# Mutating a nanobody against a streptococcal DNA-binding protein

Target, a DNA-binding protein from Streptococcus: MLNIDKARKEKGVAIVDMADYLGVRAQTVSDKISGTYDFKFTEALALQQKFFPEYDLEYLFTKAVETA

Starting nanobody, numbered sequentially along the chain: QVQLVETGGGLVQAGGSLRLSCAASGRTSSSLIMAWFRQAPGTEREFVALILPGGRTYYADSVKGRFVISRDNDKNMAYLQMNSLKSEDTAIYYCGAVDSEGITVSQFFRGYHYWGQGTQVTVSS

All structures and binding effects here are computational predictions, not experimental measurements.

Mutant 1. With L50Y and Y58A in CDR2 and F109L in CDR3, predicted affinity worsens. The pose shifts: position 50 leaves target F41, and L109 keeps target E58 but loses L57. Alanine cannot replace the packing of binder Y58 against target L45, Q48 and L57, or its hydrogen bond to the L57 backbone.

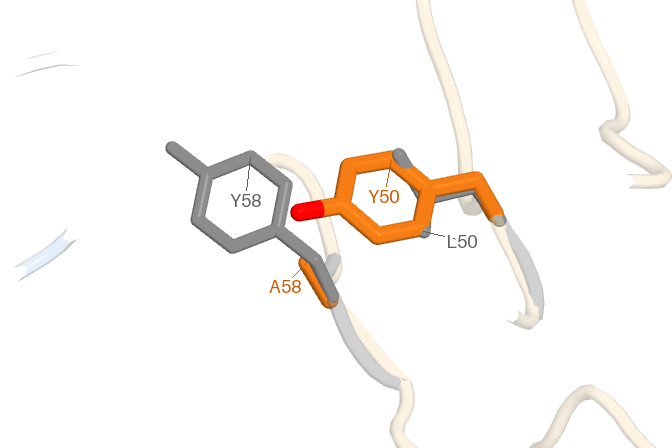
Y58A and L50Y, with the old binder overlaid on the new pose; old side chains are gray, new ones orange, and target residues blue, though none is close enough here. Each close-up shows one of several predicted models, with close polar atoms joined by dashes; the description keeps to bonds found in a majority of the models.

Mutant 2. Upon L50V and T57A in CDR2 and G102S in CDR3, the complex is predicted to form more readily. The smaller V50 still rests on target F41, A57 only grazes target Q49 where threonine made a backbone hydrogen bond, and position 102 stays clear of the target. These contacts do not explain the gain. This becomes the parent sequence.

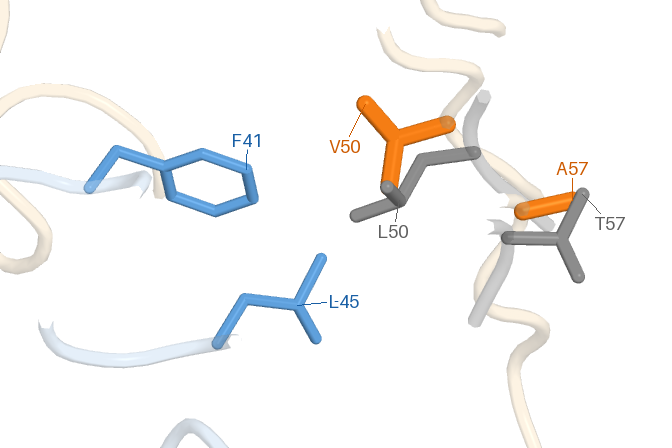
L50V and T57A with target F41 and L45.

Mutant 3. R56K in CDR2, with S100D and F109R in CDR3, is expected to leave the binder holding less tightly. Arginine 56 lay against target L45 and Q49 and hydrogen-bonded to Q49; lysine contacts only A46. Position 100 still just brushes target T42. R109 trades packing on target L57 and E58 for a salt bridge to E58, apparently too little compensation.

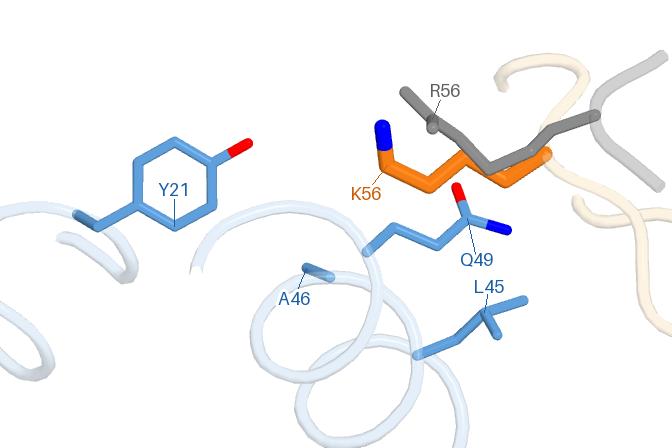
R56K with target Y21, L45, A46 and Q49.

Mutant 4. For I103Y, V105D and F109S, all in CDR3, predicted affinity falls sharply, and no reliable pose emerges. In the parent sequence, I103 and V105 make backbone hydrogen bonds to target F41 and F39, respectively. V105 also nestles against target F41, A44 and F61, a hydrophobic site where a charge would probably be costly.

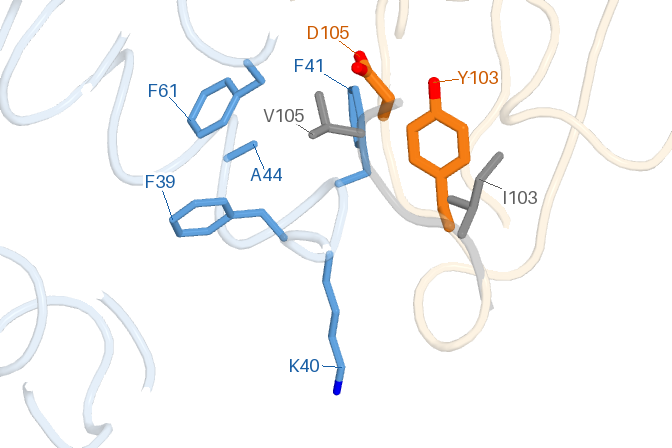
V105D and I103Y overlaid on the parent pose, with target F39, K40, F41, A44 and F61.

Mutant 5. Upon T104D, F108L and F109Y in CDR3, the modelled complex forms far less readily, and its arrangement is uncertain. The original residues touched target D38, F41 and L57/E58, respectively. An aspartate beside target D38 could be repelled, though the aromatic changes may matter too.

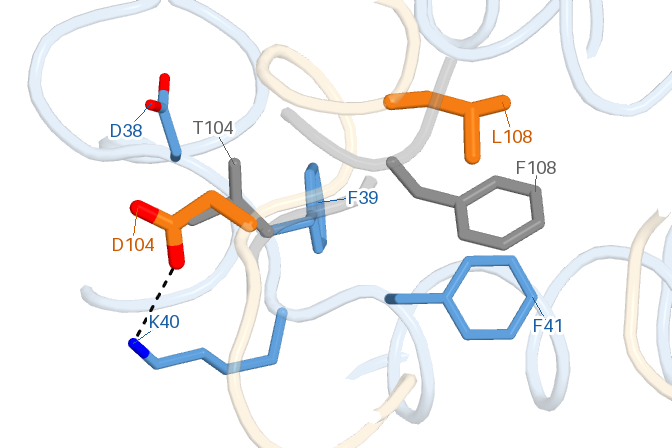
T104D and F108L with target D38, F39, K40 and F41.

Mutant 6. Q107E in CDR3 is expected to leave binding about as tight. Neither glutamine nor glutamate holds a lasting target contact, which may be why the added charge is tolerated. The parent sequence stays.

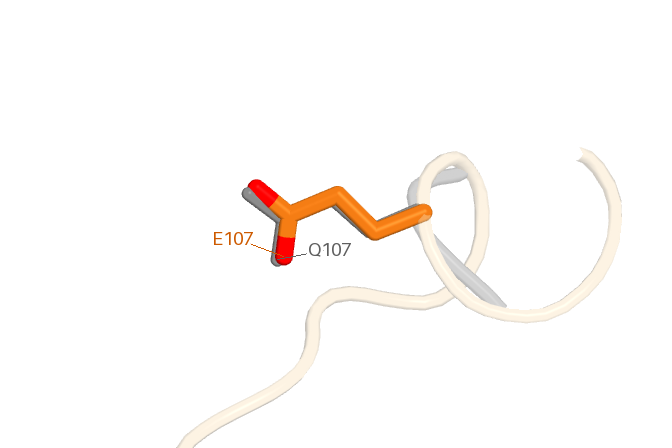
Q107E, with no target residue near enough to draw.

Mutant 7. With E101D, T104A and V105N in CDR3, predicted affinity is much worse, and the binder cannot be placed with confidence. Shorter side chains may weaken the salt bridge from E101 to target K40 and the packing of T104 on target D38. N105 also brings a polar group to valine's hydrophobic site.

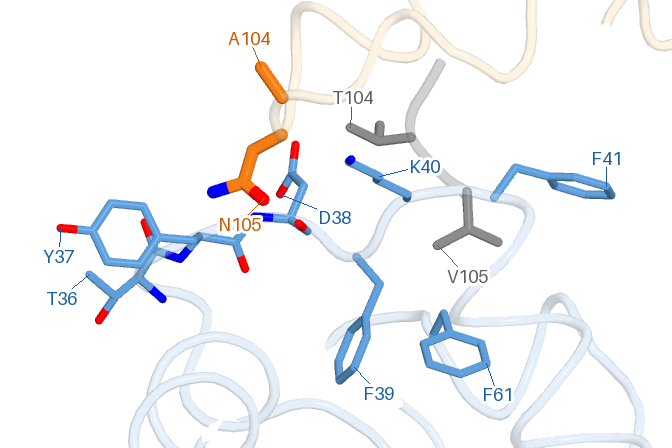
V105N and T104A overlaid on the parent pose, with target T36, Y37, D38, F39, K40, F41 and F61.

Mutant 8. Upon R56E and Y58K in CDR2 and F109H in CDR3, the complex is predicted to form much less readily, with no dependable pose. The charge reverses at the residue bonded to target Q49, and both rings covering target L57 give way to more polar groups, which plausibly suit a leucine poorly.

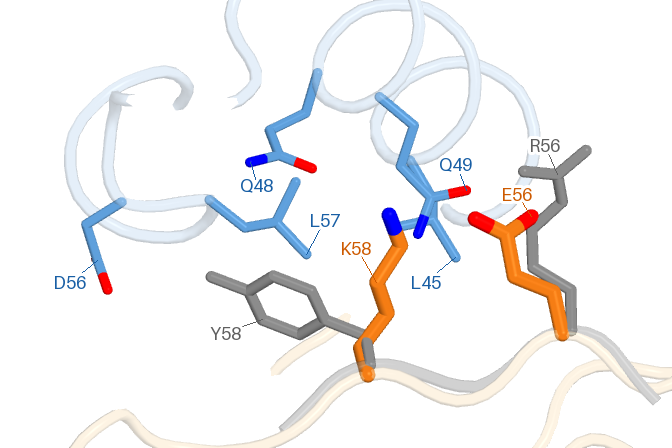
Y58K and R56E overlaid on the parent pose, with target L45, Q48, Q49, D56 and L57.

Mutant 9. L52I in CDR2, with E101R, T104V and F109S in CDR3, leaves modelled binding far weaker and the pose unresolved. R101 would face target K40 with a like charge, and serine offers little to cover target L57. Subtler changes affect binder L52, which lay on target F41 and L45, and T104, beside target D38. No single cause can be isolated.

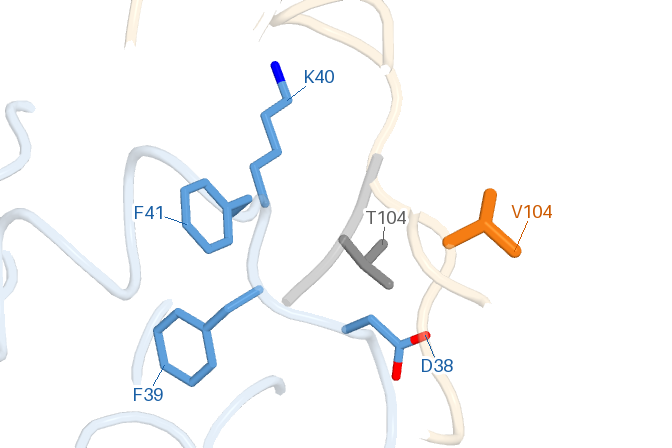
T104V overlaid on the parent pose, with target D38, F39, K40 and F41.

Mutant 10. For Y58H in CDR2, with S100V and I103P in CDR3, predicted affinity worsens. V100 still only skims target T42, and P103 retains the backbone bond to target F41. H58 lies against target L45 and L57 but lacks tyrosine's hydrogen bond to the L57 backbone, a possible reason for the drop.

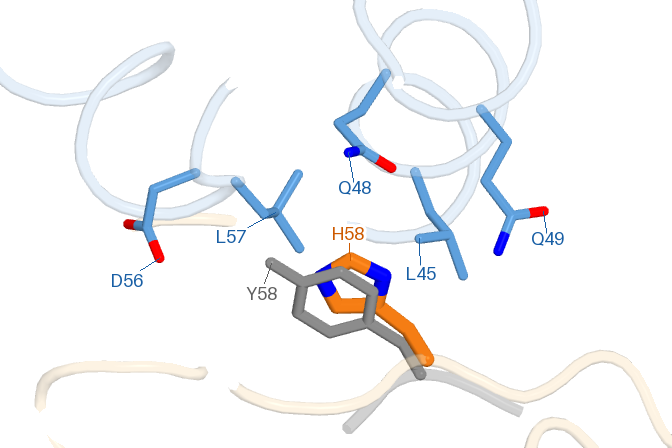
Y58H with target L45, Q48, Q49, D56 and L57.

Mutant 11. Upon H113F in CDR3, the modelled complex forms more readily. Neither residue makes a persistent target contact, so the interface offers no explanation; an effect on the loop's shape is conceivable. This becomes the parent sequence.

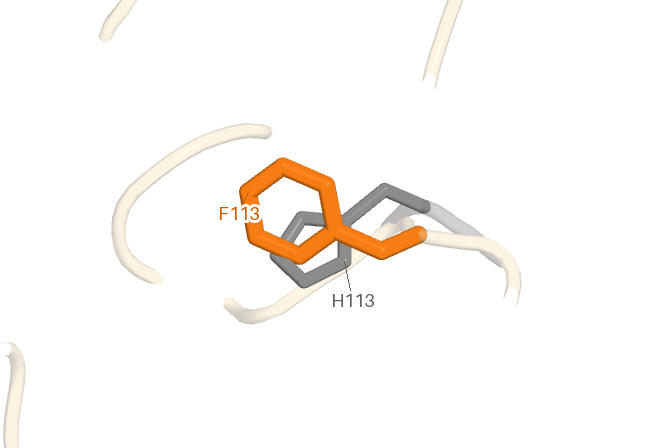
H113F, with no target residue near enough to draw.

Mutant 12. R56Y and Y58F in CDR2, with F109L in CDR3, are expected to loosen binding greatly. Y56 preserves arginine's contacts with target L45 and Q49. F58 reaches target F41 but has no hydroxyl to bond to the L57 backbone, and L109 loses L57. Binder V50, A57 and E101 also lose their links to target F41, Q49 and K40, respectively, suggesting wider disruption.

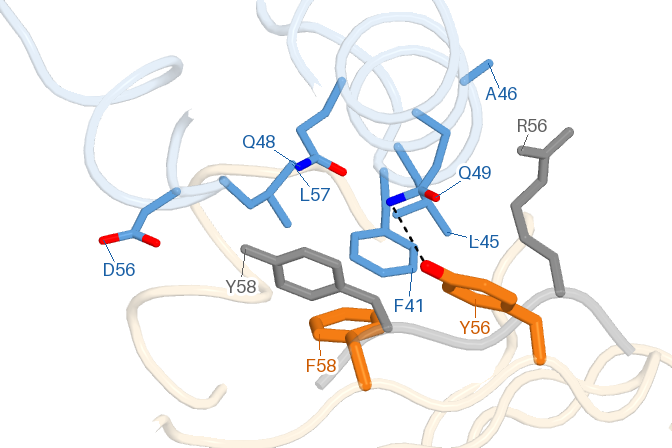
Y58F and R56Y with target F41, L45, A46, Q48, Q49, D56 and L57.

Mutant 13. With Y112K in CDR3, predicted affinity is roughly maintained. Neither side chain steadily engages the target, consistent with tolerance of such different chemistry. The parent sequence stays.

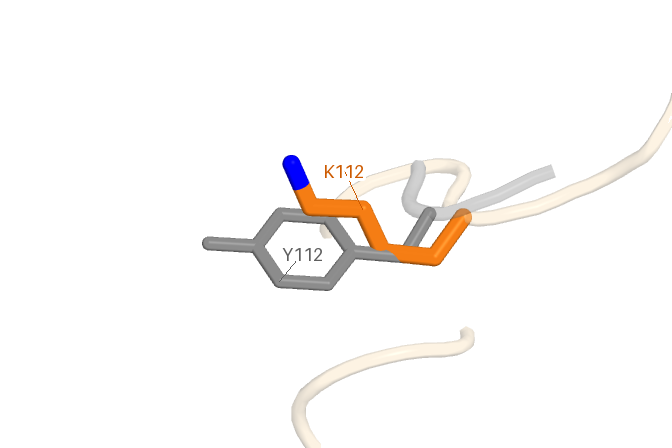
Y112K, with no target residue near enough to draw.

Mutant 14. Upon L52Y in CDR2, the complex is predicted to form far less readily. Tyrosine keeps leucine's contacts with target F41 and L45 and adds T42. However, the backbone bond from binder A57 to target Q49 disappears, as does the salt bridge from binder E101 to target K40. The larger ring may crowd this spot and displace other contacts.

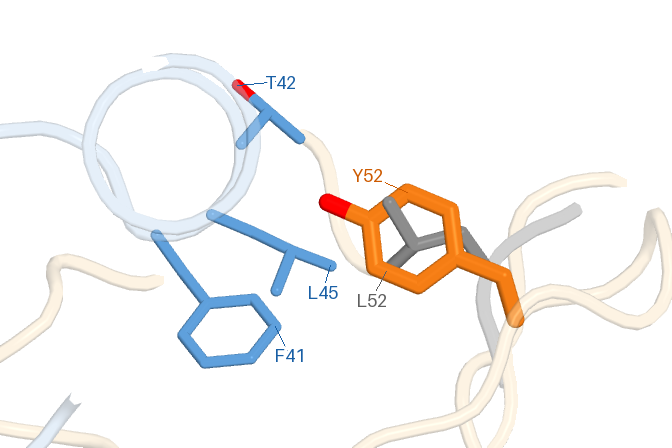
L52Y with target F41, T42 and L45.

Mutant 15. Y58F in CDR2, with I103V and F109G in CDR3, leaves expected binding much weaker, without a trustworthy pose. Valine could still make position 103's backbone bond to target F41. The likelier problems lie around target L57, where F58 lacks the bonding hydroxyl and G109 has no side chain to pack.

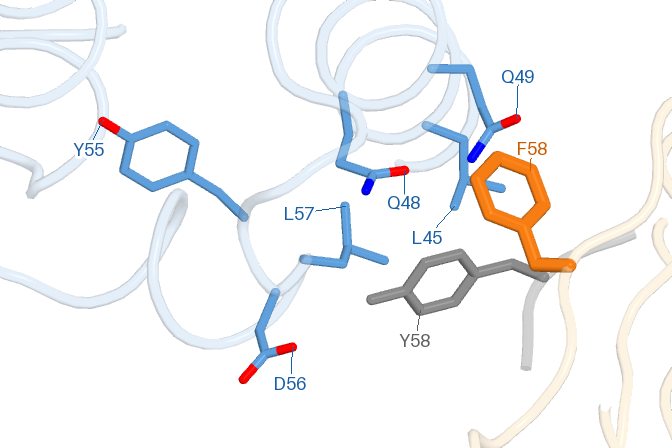
Y58F with target L45, Q48, Q49, Y55, D56 and L57.

Mutant 16. For V105I, F108S and F109K in CDR3, predicted affinity drops steeply, and no convincing complex appears. The rings that covered target F41 and L57 are gone, probably costing hydrophobic packing. Isoleucine may also overfill valine's site, but this mutant cannot separate those effects.

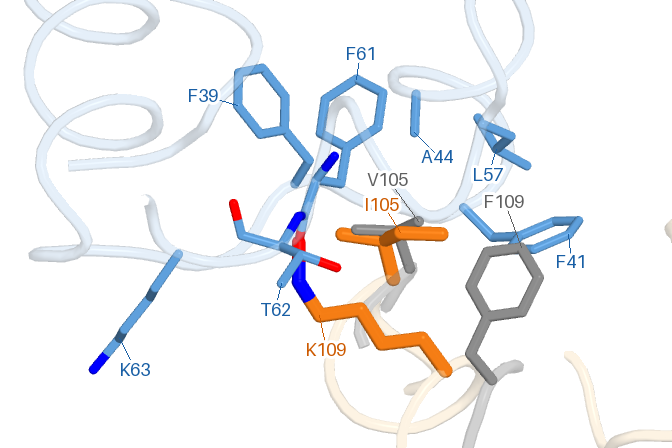
V105I and F109K with target F39, F41, A44, L57, F61, T62 and K63.

Mutant 17. Upon I103Y, S106R, Q107E and F109L in CDR3, the modelled complex forms more readily. Y103 keeps the backbone bond to target F41 and adds packing against it. R106 replaces serine's hydrogen bond to target D38 with a salt bridge, while E107 makes no lasting contact. L109 keeps target E58 and moves from L57 to F61, as binder F108 picks up L57. The gains seem to outweigh losing the salt bridge from binder E101 to target K40, although no mutation can be credited alone. This becomes the parent sequence.

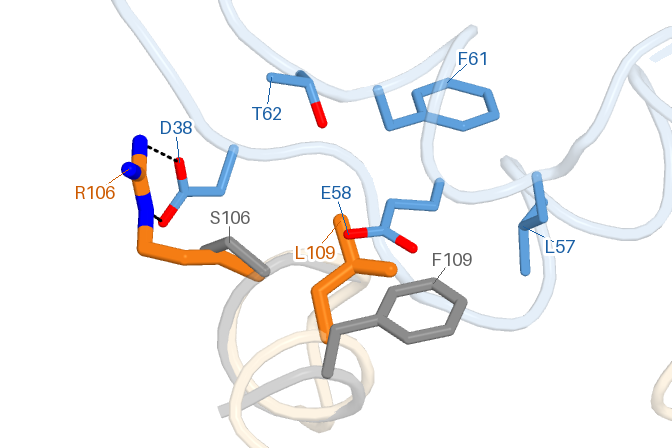
F109L and S106R with target D38, L57, E58, F61 and T62.

Mutant 17 is the best design overall, with a confidently modelled interface and far better predicted binding than the start. It carries L50V, T57A, G102S, I103Y, S106R, Q107E, F109L and H113F.

Final sequence: QVQLVETGGGLVQAGGSLRLSCAASGRTSSSLIMAWFRQAPGTEREFVAVILPGGRAYYADSVKGRFVISRDNDKNMAYLQMNSLKSEDTAIYYCGAVDSESYTVREFLRGYFYWGQGTQVTVSS

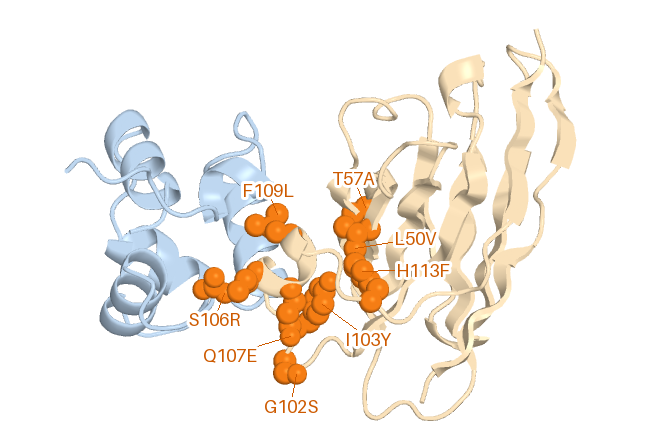
The final complex, with the target pale blue, the binder pale orange, and side chains that differ from the start as orange spheres.

The predictions favor hydrophobic coverage of the target's helical surface at F41, A44, L45, L57 and F61. Target F41 is central, surrounded by binder I33, V50, L52, Y103, V105 and F108. Binder position 105 appears to need a small hydrophobic side chain, 108 an aromatic ring, and 109 a sizeable hydrophobic group, with leucine working in the final combination.

Around this core, the favored binder has Y58 hydrogen-bonded to the target L57 backbone, R56 bonded to target Q49, T104 and a positive R106 beside target D38, and backbone bonds from 103 and 105 to target F41 and F39. The predictions argue against a bulky ring at binder 52, replacing Y58, polar residues at 105, and small or charged residues at 109. Except at 52, these warnings rest on combined mutations.